The target is Drosophila mitochondrial ribosomal protein uL10m (mRpL10): RGKINIQRPKAPHYERARVVAVTQPKYPELPKAKSCFKTRAERTQQQQENPYNEIIAREVRNWLDHSRLVAFFHLSSITADDIFRVRVQLHKQNLHLKSYGSKIIEQAVKNTRYEAIVPLFHSNHCIVFSPDPEKTAALLRIVRRVPQMVLLGGIVEETMLSRNQLVAYAQMPGLHAVQAQLVQTLSQAPGHLIQQLQAHQNSFVQVLDVHAKNQMNEETPKST

The starting binder is an antibody Fv: VH: QVELVQSGAEVKKPGESLKISCKGSGYSFDDYWIGWVRQAPGKGLEWMGIIDPSDSYTRYSPSFQGQVTISADKSISTAYLQWSSLKASDTAMYYCARDEGIYDSYYFDYWGQGTLVTVSS VL: DIALTQPASVSGSPGQSITISCTGTSSDVGGYNYVSWYQQHPGKAPKLMIYEVSNRPSGVSNRFSGSKSGNTASLTISGLQAEDEADYYCSSYTSSSTPYVFGGGTKLTVL

Structure prediction before any mutation:
Amino acid sequence: RGKINIQRPKAPHYERARVVAVTQPKYPELPKAKSCFKTRAERTQQQQENPYNEIIAREVRNWLDHSRLVAFFHLSSITADDIFRVRVQLHKQNLHLKSYGSKIIEQAVKNTRYEAIVPLFHSNHCIVFSPDPEKTAALLRIVRRVPQMVLLGGIVEETMLSRNQLVAYAQMPGLHAVQAQLVQTLSQAPGHLIQQLQAHQNSFVQVLDVHAKNQMNEETPKST
Amino acid sequence: QVELVQSGAEVKKPGESLKISCKGSGYSFDDYWIGWVRQAPGKGLEWMGIIDPSDSYTRYSPSFQGQVTISADKSISTAYLQWSSLKASDTAMYYCARDEGIYDSYYFDYWGQGTLVTVSS
Amino acid sequence: DIALTQPASVSGSPGQSITISCTGTSSDVGGYNYVSWYQQHPGKAPKLMIYEVSNRPSGVSNRFSGSKSGNTASLTISGLQAEDEADYYCSSYTSSSTPYVFGGGTKLTVL
Repeated sequence: RGKINIQRPKAPHYERARVVAVTQPKYPELPKAKSCFKTRAERTQQQQENPYNEIIAREVRNWLDHSRLVAFFHLSSITADDIFRVRVQLHKQNLHLKSYGSKIIEQAVKNTRYEAIVPLFHSNHCIVFSPDPEKTAALLRIVRRVPQMVLLGGIVEETMLSRNQLVAYAQMPGLHAVQAQLVQTLSQAPGHLIQQLQAHQNSFVQVLDVHAKNQMNEETPKST
Repeated sequence: QVELVQSGAEVKKPGESLKISCKGSGYSFDDYWIGWVRQAPGKGLEWMGIIDPSDSYTRYSPSFQGQVTISADKSISTAYLQWSSLKASDTAMYYCARDEGIYDSYYFDYWGQGTLVTVSS
Repeated sequence: DIALTQPASVSGSPGQSITISCTGTSSDVGGYNYVSWYQQHPGKAPKLMIYEVSNRPSGVSNRFSGSKSGNTASLTISGLQAEDEADYYCSSYTSSSTPYVFGGGTKLTVL
């Protein structure tokens, strides 16, 4: 019974070569110019090099460079009418609601200090930009009425803030309010002026210290 | 210095209308929301609804939808709670309370002194 | 509609620590960090003691602290004093249609 080696047809090595040759091309080896049919890799590469995507990525870079307030949101299912109404409300406050594809965001922040934001855009999202960081409170008042927008964090004065830090930032008195308190203090007793100026200075220093630490962390952000 | 001052106690009969008020002072009234909370005698707190005075955006608890009207007049820093036809079961203490009205704000930081409404025949 | 579950009463002696529980579900206390606590003395309006699970507003003693584990939030009062005797209510966000749901309240007695 032996092993008359029908397997001797090292046929596997010769027929293997034929089988490999038959199955080797996963796609037709048609001339690419004539087929008009492109592989998935070529389509993906072609889309990545699309000049339209670069134009939009440049827009995102311009928004990031010229906005002193940037807020990132996860966006749940929302109707087009509702999101449009939110966009209009935000625009009245100089707040600009935008949505971009994650690939375009990656292009826009490549080789910038903001590369760490890319993971935020793997889910449905939107971004709010503004040149006016004092509009953070107005932003949070508007989105309070929009349960489909979930705050992820933001950037204020080039400092990355967590969700909780951004909400806390929105609740701080503005410089105008501090100046008004100083005027009232000066019109009262001179003896108390030094103590109240020191209290405001200490509060102001604490805000500046947080800001400086955040900028230091932002210039050397840890990848996560 | 934040203060919410409510209108005085009311004694009413079933079927009468009533409008009670809550006047805010010491802050920018239309930057914050005003909620209304009911407390029946010897019972706990129940949220009734809330209003943004800046544009009168209003939300009602499902338990009170259609039974009361919440409104505000931001020019006089005043919010209102109104019944068109009182029932004996409306006898309760009614509080107005302030919410910051921003993202993540779901708490009342300042409360009015309350308005006792008594509805009896 | 849906009330958060609190014990009807708790008691403690001056100087002790006590804890008041507030039990909800994974859809409210367990699902969000929007739990607040209010103190109400007899005949008075409620006063905010804790917001967002563990934050104290300005002017609230650091003897009051808040925490959460699973579907249960807790208010802890350390160094119990006679003036702490009051009713305590928790509140939680549940949904956009019911952003404020109160517990049934807990009467704290200082022995």

The site is a largely helical patch where Arg141, Arg144, Arg145 and Arg163 lie near hydrophobic Leu140 and a strand bearing Val150 and Leu151. Binder residues are marked HC (heavy chain) or LC (light chain), numbered sequentially along each chain; unmarked residues are the target's. Every structure, gain, loss and neutral effect here is a computational estimate, not a measurement. Each step modifies the template, the best design so far.

## Step 1: CDR-H3

Q: What do HC Gly101→Glu and HC Tyr103→Trp do?

A: Predicted binding is much weaker, with no reliable pose. In the template, HC Gly101 grazes Leu140, Arg141 and Arg144, while HC Tyr103 rests against Leu140, Val143, Val150 and Leu151 and hydrogen-bonds to the Leu151 backbone. Either larger side chain may crowd this spot.

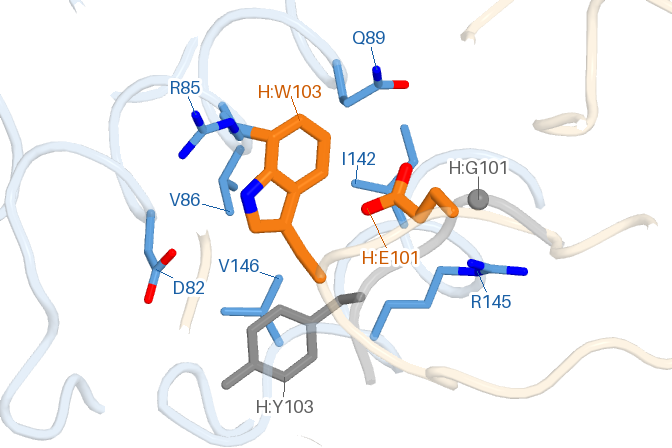
HC Tyr103→Trp and HC Gly101→Glu (old side chains gray, new orange), with target Gln89, Ile142 and Arg145 in blue. Only one of the repeated predictions is pictured each time, with dashes for its possible hydrogen bonds; a bond that most other predictions lack is treated as absent in the text.

## Step 2: Peripheral positions

Q: What about HC Asp30→Thr (CDR-H1), HC Arg59→Glu (CDR-H2) and LC Thr94→Asp (CDR-L3)?

A: The set is predicted to be strongly deleterious. No dependable pose emerges, yet none of the original residues holds a steady target contact, so contacts do not explain the loss.

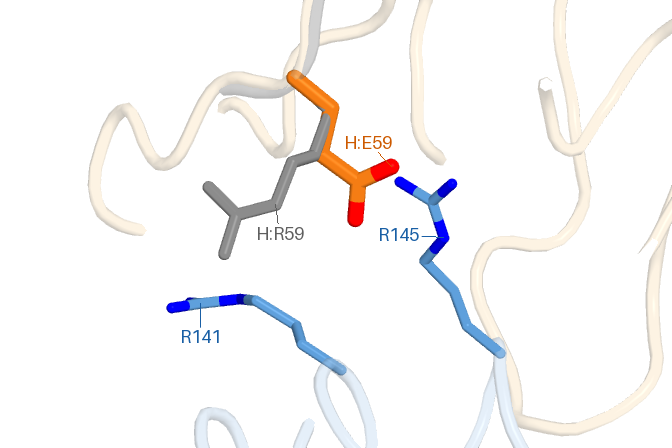
HC Arg59→Glu with Arg141 and Arg145.

## Step 3: Bulk in CDR-H2

Q: How does HC Ser54→Trp fare with HC Asp30→Thr and LC Thr94→Asp?

A: Predicted binding is far weaker. HC Ser54 has no steady contact to lose, and the variant cannot be placed reliably, leaving the cause unclear.

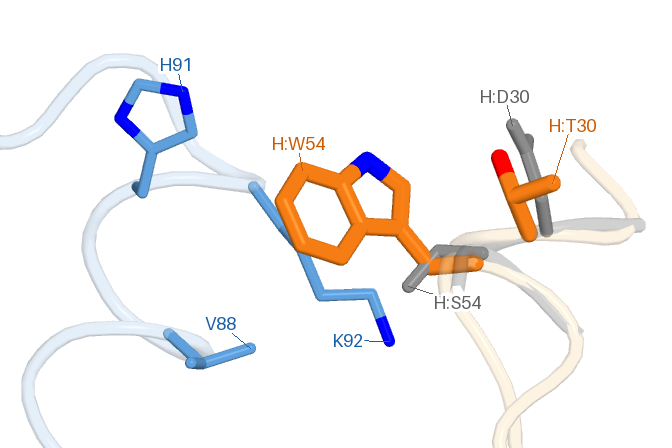
HC Ser54→Trp and HC Asp30→Thr with Val88, His91 and Lys92.

## Step 4: An isomer in CDR-H3

Q: What follows from HC Ile102→Leu with HC Asp30→Thr and LC Thr94→Asp?

A: This is predicted to be strongly deleterious, and the starting design remains the template. HC Ile102 fits against Leu140, Arg141 and Gln171; the variant's pose is uncertain. Branching may matter, but the two substitutions shared with steps 2 and 3 are also suspects.

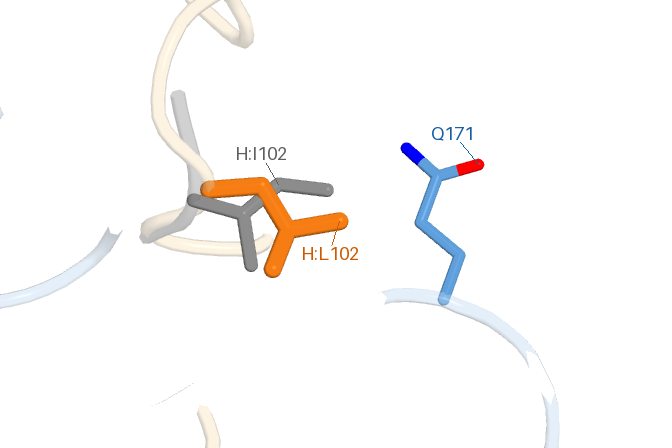
HC Ile102→Leu with Gln171.

## Step 5: CDR-H2 and CDR-L1

Q: What happens with HC Asp52→Tyr, HC Ser54→Gly and LC Tyr32→Asp?

A: Predicted binding is much stronger, and this becomes the template. HC position 52 trades a salt bridge with Arg145 for ring packing against Gln89 and Ile142. HC Gly54 brushes Gln89 and Lys92, while LC position 32 stays out of steady contact. The pose shifts: HC Asp31 gains hydrogen bonds to Gln93 and Arg141 and HC Tyr32 meets Arg141, though CDR-H3 loses some contacts. The broader footprint plausibly explains the gain, but no substitution is isolated.

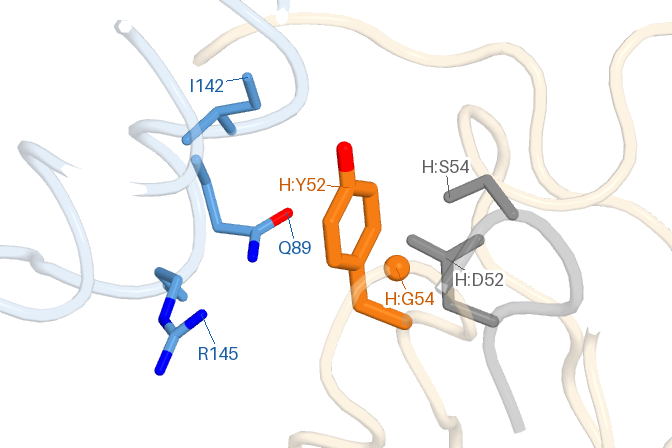
HC Asp52→Tyr and HC Ser54→Gly with Gln89, Ile142 and Arg145.

## Step 6: Heavy-chain acids

Q: What if HC Asp30→Thr joins HC Asp99→Glu and HC Glu100→Pro in CDR-H3?

A: Predicted binding is far weaker, without a trustworthy pose. HC Asp99 forms a salt bridge with Arg144 in the template, whereas the other two lack steady contacts. A longer acid could misalign that bridge, or proline could distort the loop.

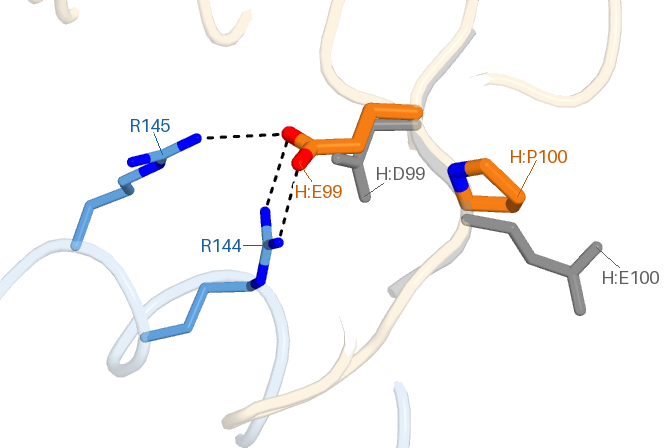
HC Asp99→Glu and HC Glu100→Pro with Arg144 and Arg145.

## Step 7: Four loops

Q: How do HC Asp31→Thr (CDR-H1), HC Tyr52→Met, LC Asp32→Ser and LC Asn55→His (CDR-L2) fare?

A: They are predicted to be slightly deleterious. In a shifted pose, HC Met52 still lies against Gln89 and Ile142. HC Thr31 exchanges the Gln93 hydrogen bond for packing on Gln93 and Ala138, and adds a hydrogen bond to Arg141. LC Ser32 bonds to the Ser223 backbone, and LC His55 finds no steady partner. These contacts do not clearly explain the dip.

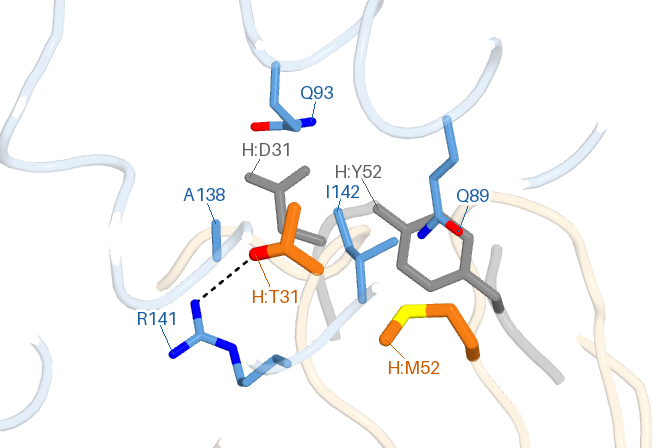
HC Asp31→Thr and HC Tyr52→Met with Gln89, Gln93, Arg141 and Ile142.

## Step 8: CDR-H1 and CDR-H2

Q: What do HC Asp30→Thr and HC Arg59→Trp do?

A: Predicted binding is weaker. HC Trp59 leans on Arg145, which the arginine only grazed. Elsewhere, despite some new contacts, HC Asp31 loses its backbone bond to Arg141 and CDR-H3 loses packing on Val167 and Arg163. Those losses may outweigh the additions.

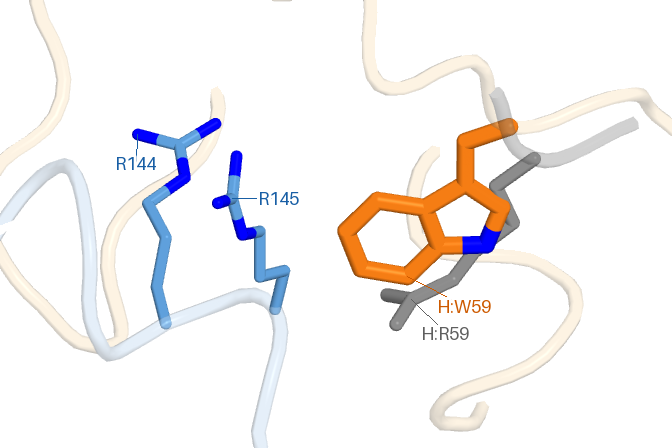
HC Arg59→Trp with Arg144 and Arg145.

## Step 9: A CDR-H1 ring

Q: What about HC Asp30→Thr with HC Tyr32→Phe?

A: The pair is predicted to be neutral and is not kept. Either ring lies against Arg141, suggesting that the hydroxyl is dispensable. The pose moves, gaining some contacts and losing others.

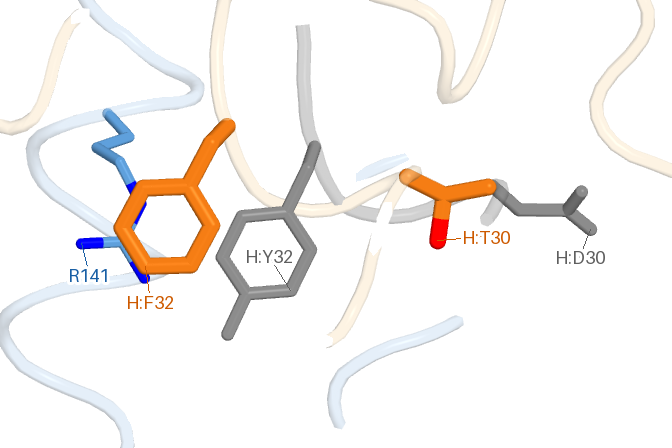
HC Tyr32→Phe and HC Asp30→Thr with Arg141.

## Step 10: CDR-H3 and CDR-L2

Q: What results from HC Tyr103→Phe with LC Ser54→Arg?

A: Predicted binding is much weaker. HC Phe103 keeps the packing and the backbone bond with Leu140 but, lacking a hydroxyl, loses the hydrogen bond to the Leu151 backbone. LC position 54, previously free, gains a salt bridge with Glu219 but brings positive charge near Lys222. The lost bond, the repulsion or both could be responsible.

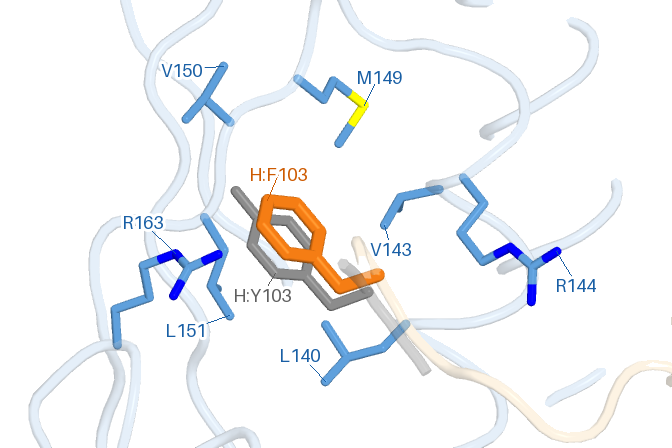
HC Tyr103→Phe with Leu140, Val150, Leu151 and Arg163.

## Step 11: Across the heavy-chain loops

Q: What happens with HC Asp30→Asn, HC Tyr52→Trp, HC Gly54→Glu and HC Asp104→Glu (CDR-H3)?

A: The set is predicted to be beneficial and becomes the template. With the pose shifted, HC Trp52 retains packing on Gln89 and Ile142, reaches Arg141 and hydrogen-bonds to Gln89. HC Glu54 also bonds to Gln89 and forms a salt bridge with Lys92, which glycine cannot do. These gains appear to outweigh the Arg163 salt bridge lost at HC position 104.

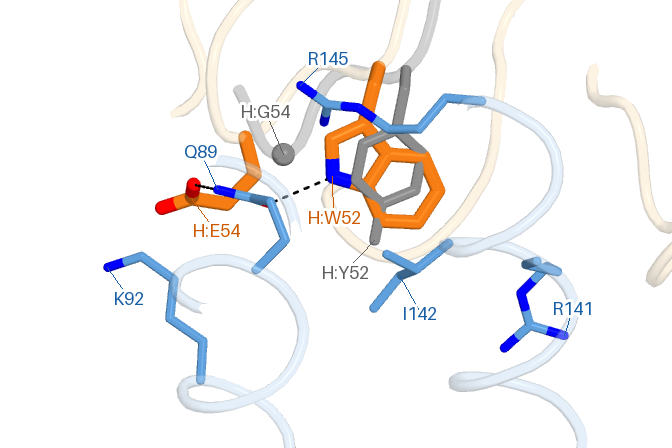
HC Tyr52→Trp and HC Gly54→Glu with Gln89, Lys92, Arg141 and Ile142.

## Step 12: A CDR-H3 ring

Q: How do HC Asn30→Thr and HC Tyr106→Phe fare?

A: Predicted binding is about unchanged, so the template stays. Although the pose shifts, phenylalanine covers Arg144 as tyrosine did, suggesting that the ring suffices here.

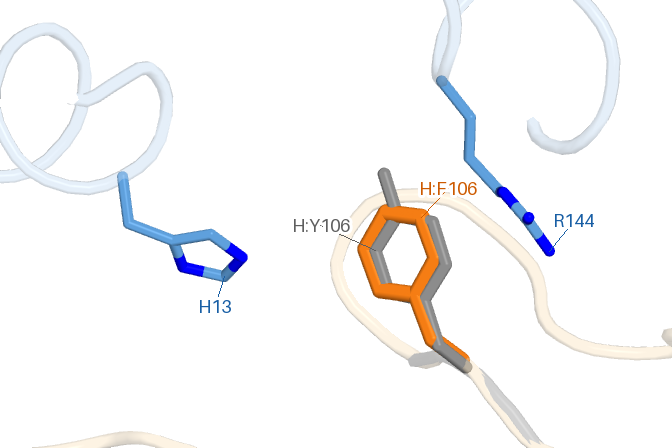
HC Tyr106→Phe with His13 and Arg144.

## Step 13: Both chains

Q: What do HC Asn30→Thr, HC Glu100→Met and LC Ser96→Trp (CDR-L3) do?

A: Predicted binding is slightly stronger, and all three enter the template. In a shifted pose, LC Trp96 keeps serine's contact with Pro147 and adds a hydrogen bond to the Arg144 backbone. That bond may help, though the HC substitutions, which make no steady contact, could act indirectly.

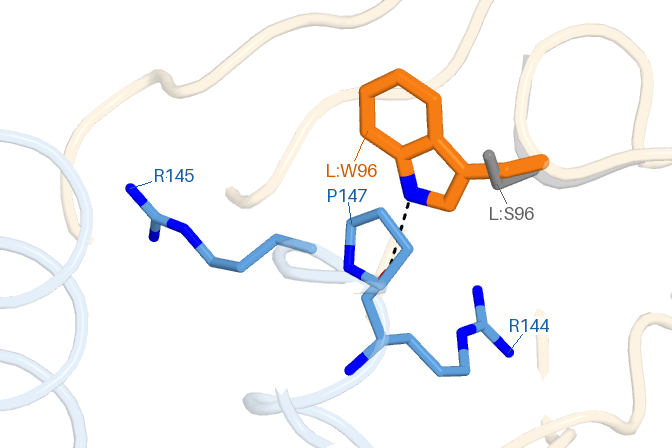
LC Ser96→Trp with Arg144, Arg145 and Pro147.

## Step 14: Aromatic exchanges

Q: What about HC Tyr57→Phe (CDR-H2), HC Met100→Tyr and LC Trp96→Ser?

A: Together they are predicted to be neutral and are not adopted. The pose moves, with HC Phe57 still against Arg145. LC Ser96 loses the bond to Arg144, while the HC Tyr100 backbone gains one to Arg141, perhaps compensating.

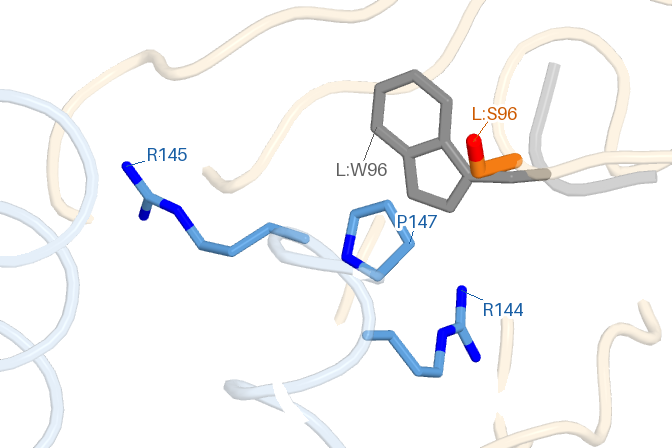
LC Trp96→Ser with Arg144, Arg145 and Pro147.

## Step 15: Ring size in CDR-H1

Q: What does HC Trp33→Tyr do alone?

A: It is predicted to be strongly deleterious, leaving no reliable pose. HC Trp33 lies against Arg144 and Arg145 and hydrogen-bonds to the Arg141 backbone. Tyrosine's smaller ring and differently placed donor probably cannot do both jobs.

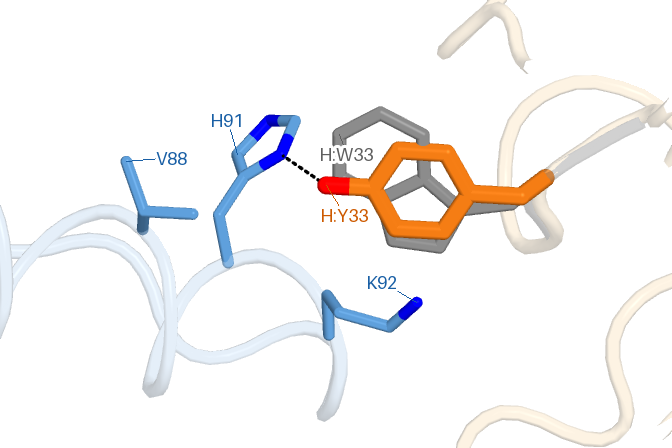
HC Trp33→Tyr, with the old binder overlaid on the new pose, shown with Val88, His91 and Lys92.

## What the predictions favor

The best design comes from step 13: VH: QVELVQSGAEVKKPGESLKISCKGSGYSFTDYWIGWVRQAPGKGLEWMGIIWPEDSYTRYSPSFQGQVTISADKSISTAYLQWSSLKASDTAMYYCARDMGIYESYYFDYWGQGTLVTVSS VL: DIALTQPASVSGSPGQSITISCTGTSSDVGGDNYVSWYQQHPGKAPKLMIYEVSNRPSGVSNRFSGSKSGNTASLTISGLQAEDEADYYCSSYTSWSTPYVFGGGTKLTVL

Its predicted binding is much stronger than the starting design's, with a confidently modelled interface. It carries HC Asp30→Thr, HC Asp52→Trp, HC Ser54→Glu, HC Glu100→Met, HC Asp104→Glu, LC Tyr32→Asp and LC Ser96→Trp.

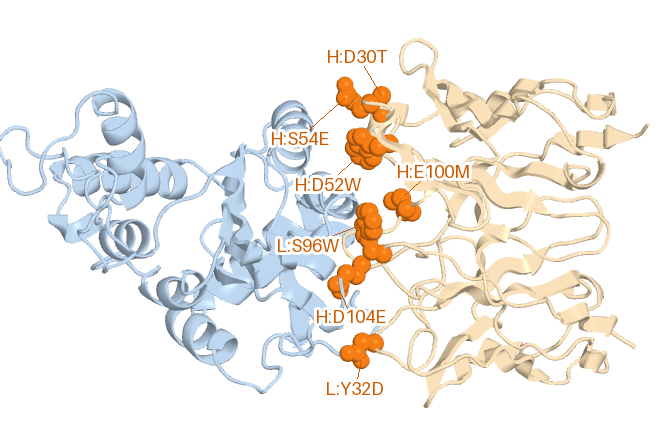
The final complex, with the target pale blue, the binder pale orange and substituted side chains as orange spheres.

The predictions favor aromatic rings and well-placed acids around Arg141, Arg144 and Arg145. HC Trp33 has the clearest support. HC positions 32, 57 and 106 appear to accept tyrosine or phenylalanine, while HC Asp55 and HC Asp99 supply salt bridges. The hydrophobic patch around Leu140 suits HC Ile102 and HC Tyr103, whose hydroxyl reaches the Leu151 backbone.

Toward Gln89 and Lys92, the favored combination is a large aromatic at HC position 52 and glutamate at HC position 54, with HC Asp31 bonding to Gln93. LC Trp96 seems optional.

The predictions argue against shrinking HC Trp33 to tyrosine. Less certainly, because these substitutions came in groups, they also disfavor aspartate at LC position 94, proline at HC position 100, and replacing HC Arg59, HC Asp99 or the stretch from HC Gly101 to HC Tyr103.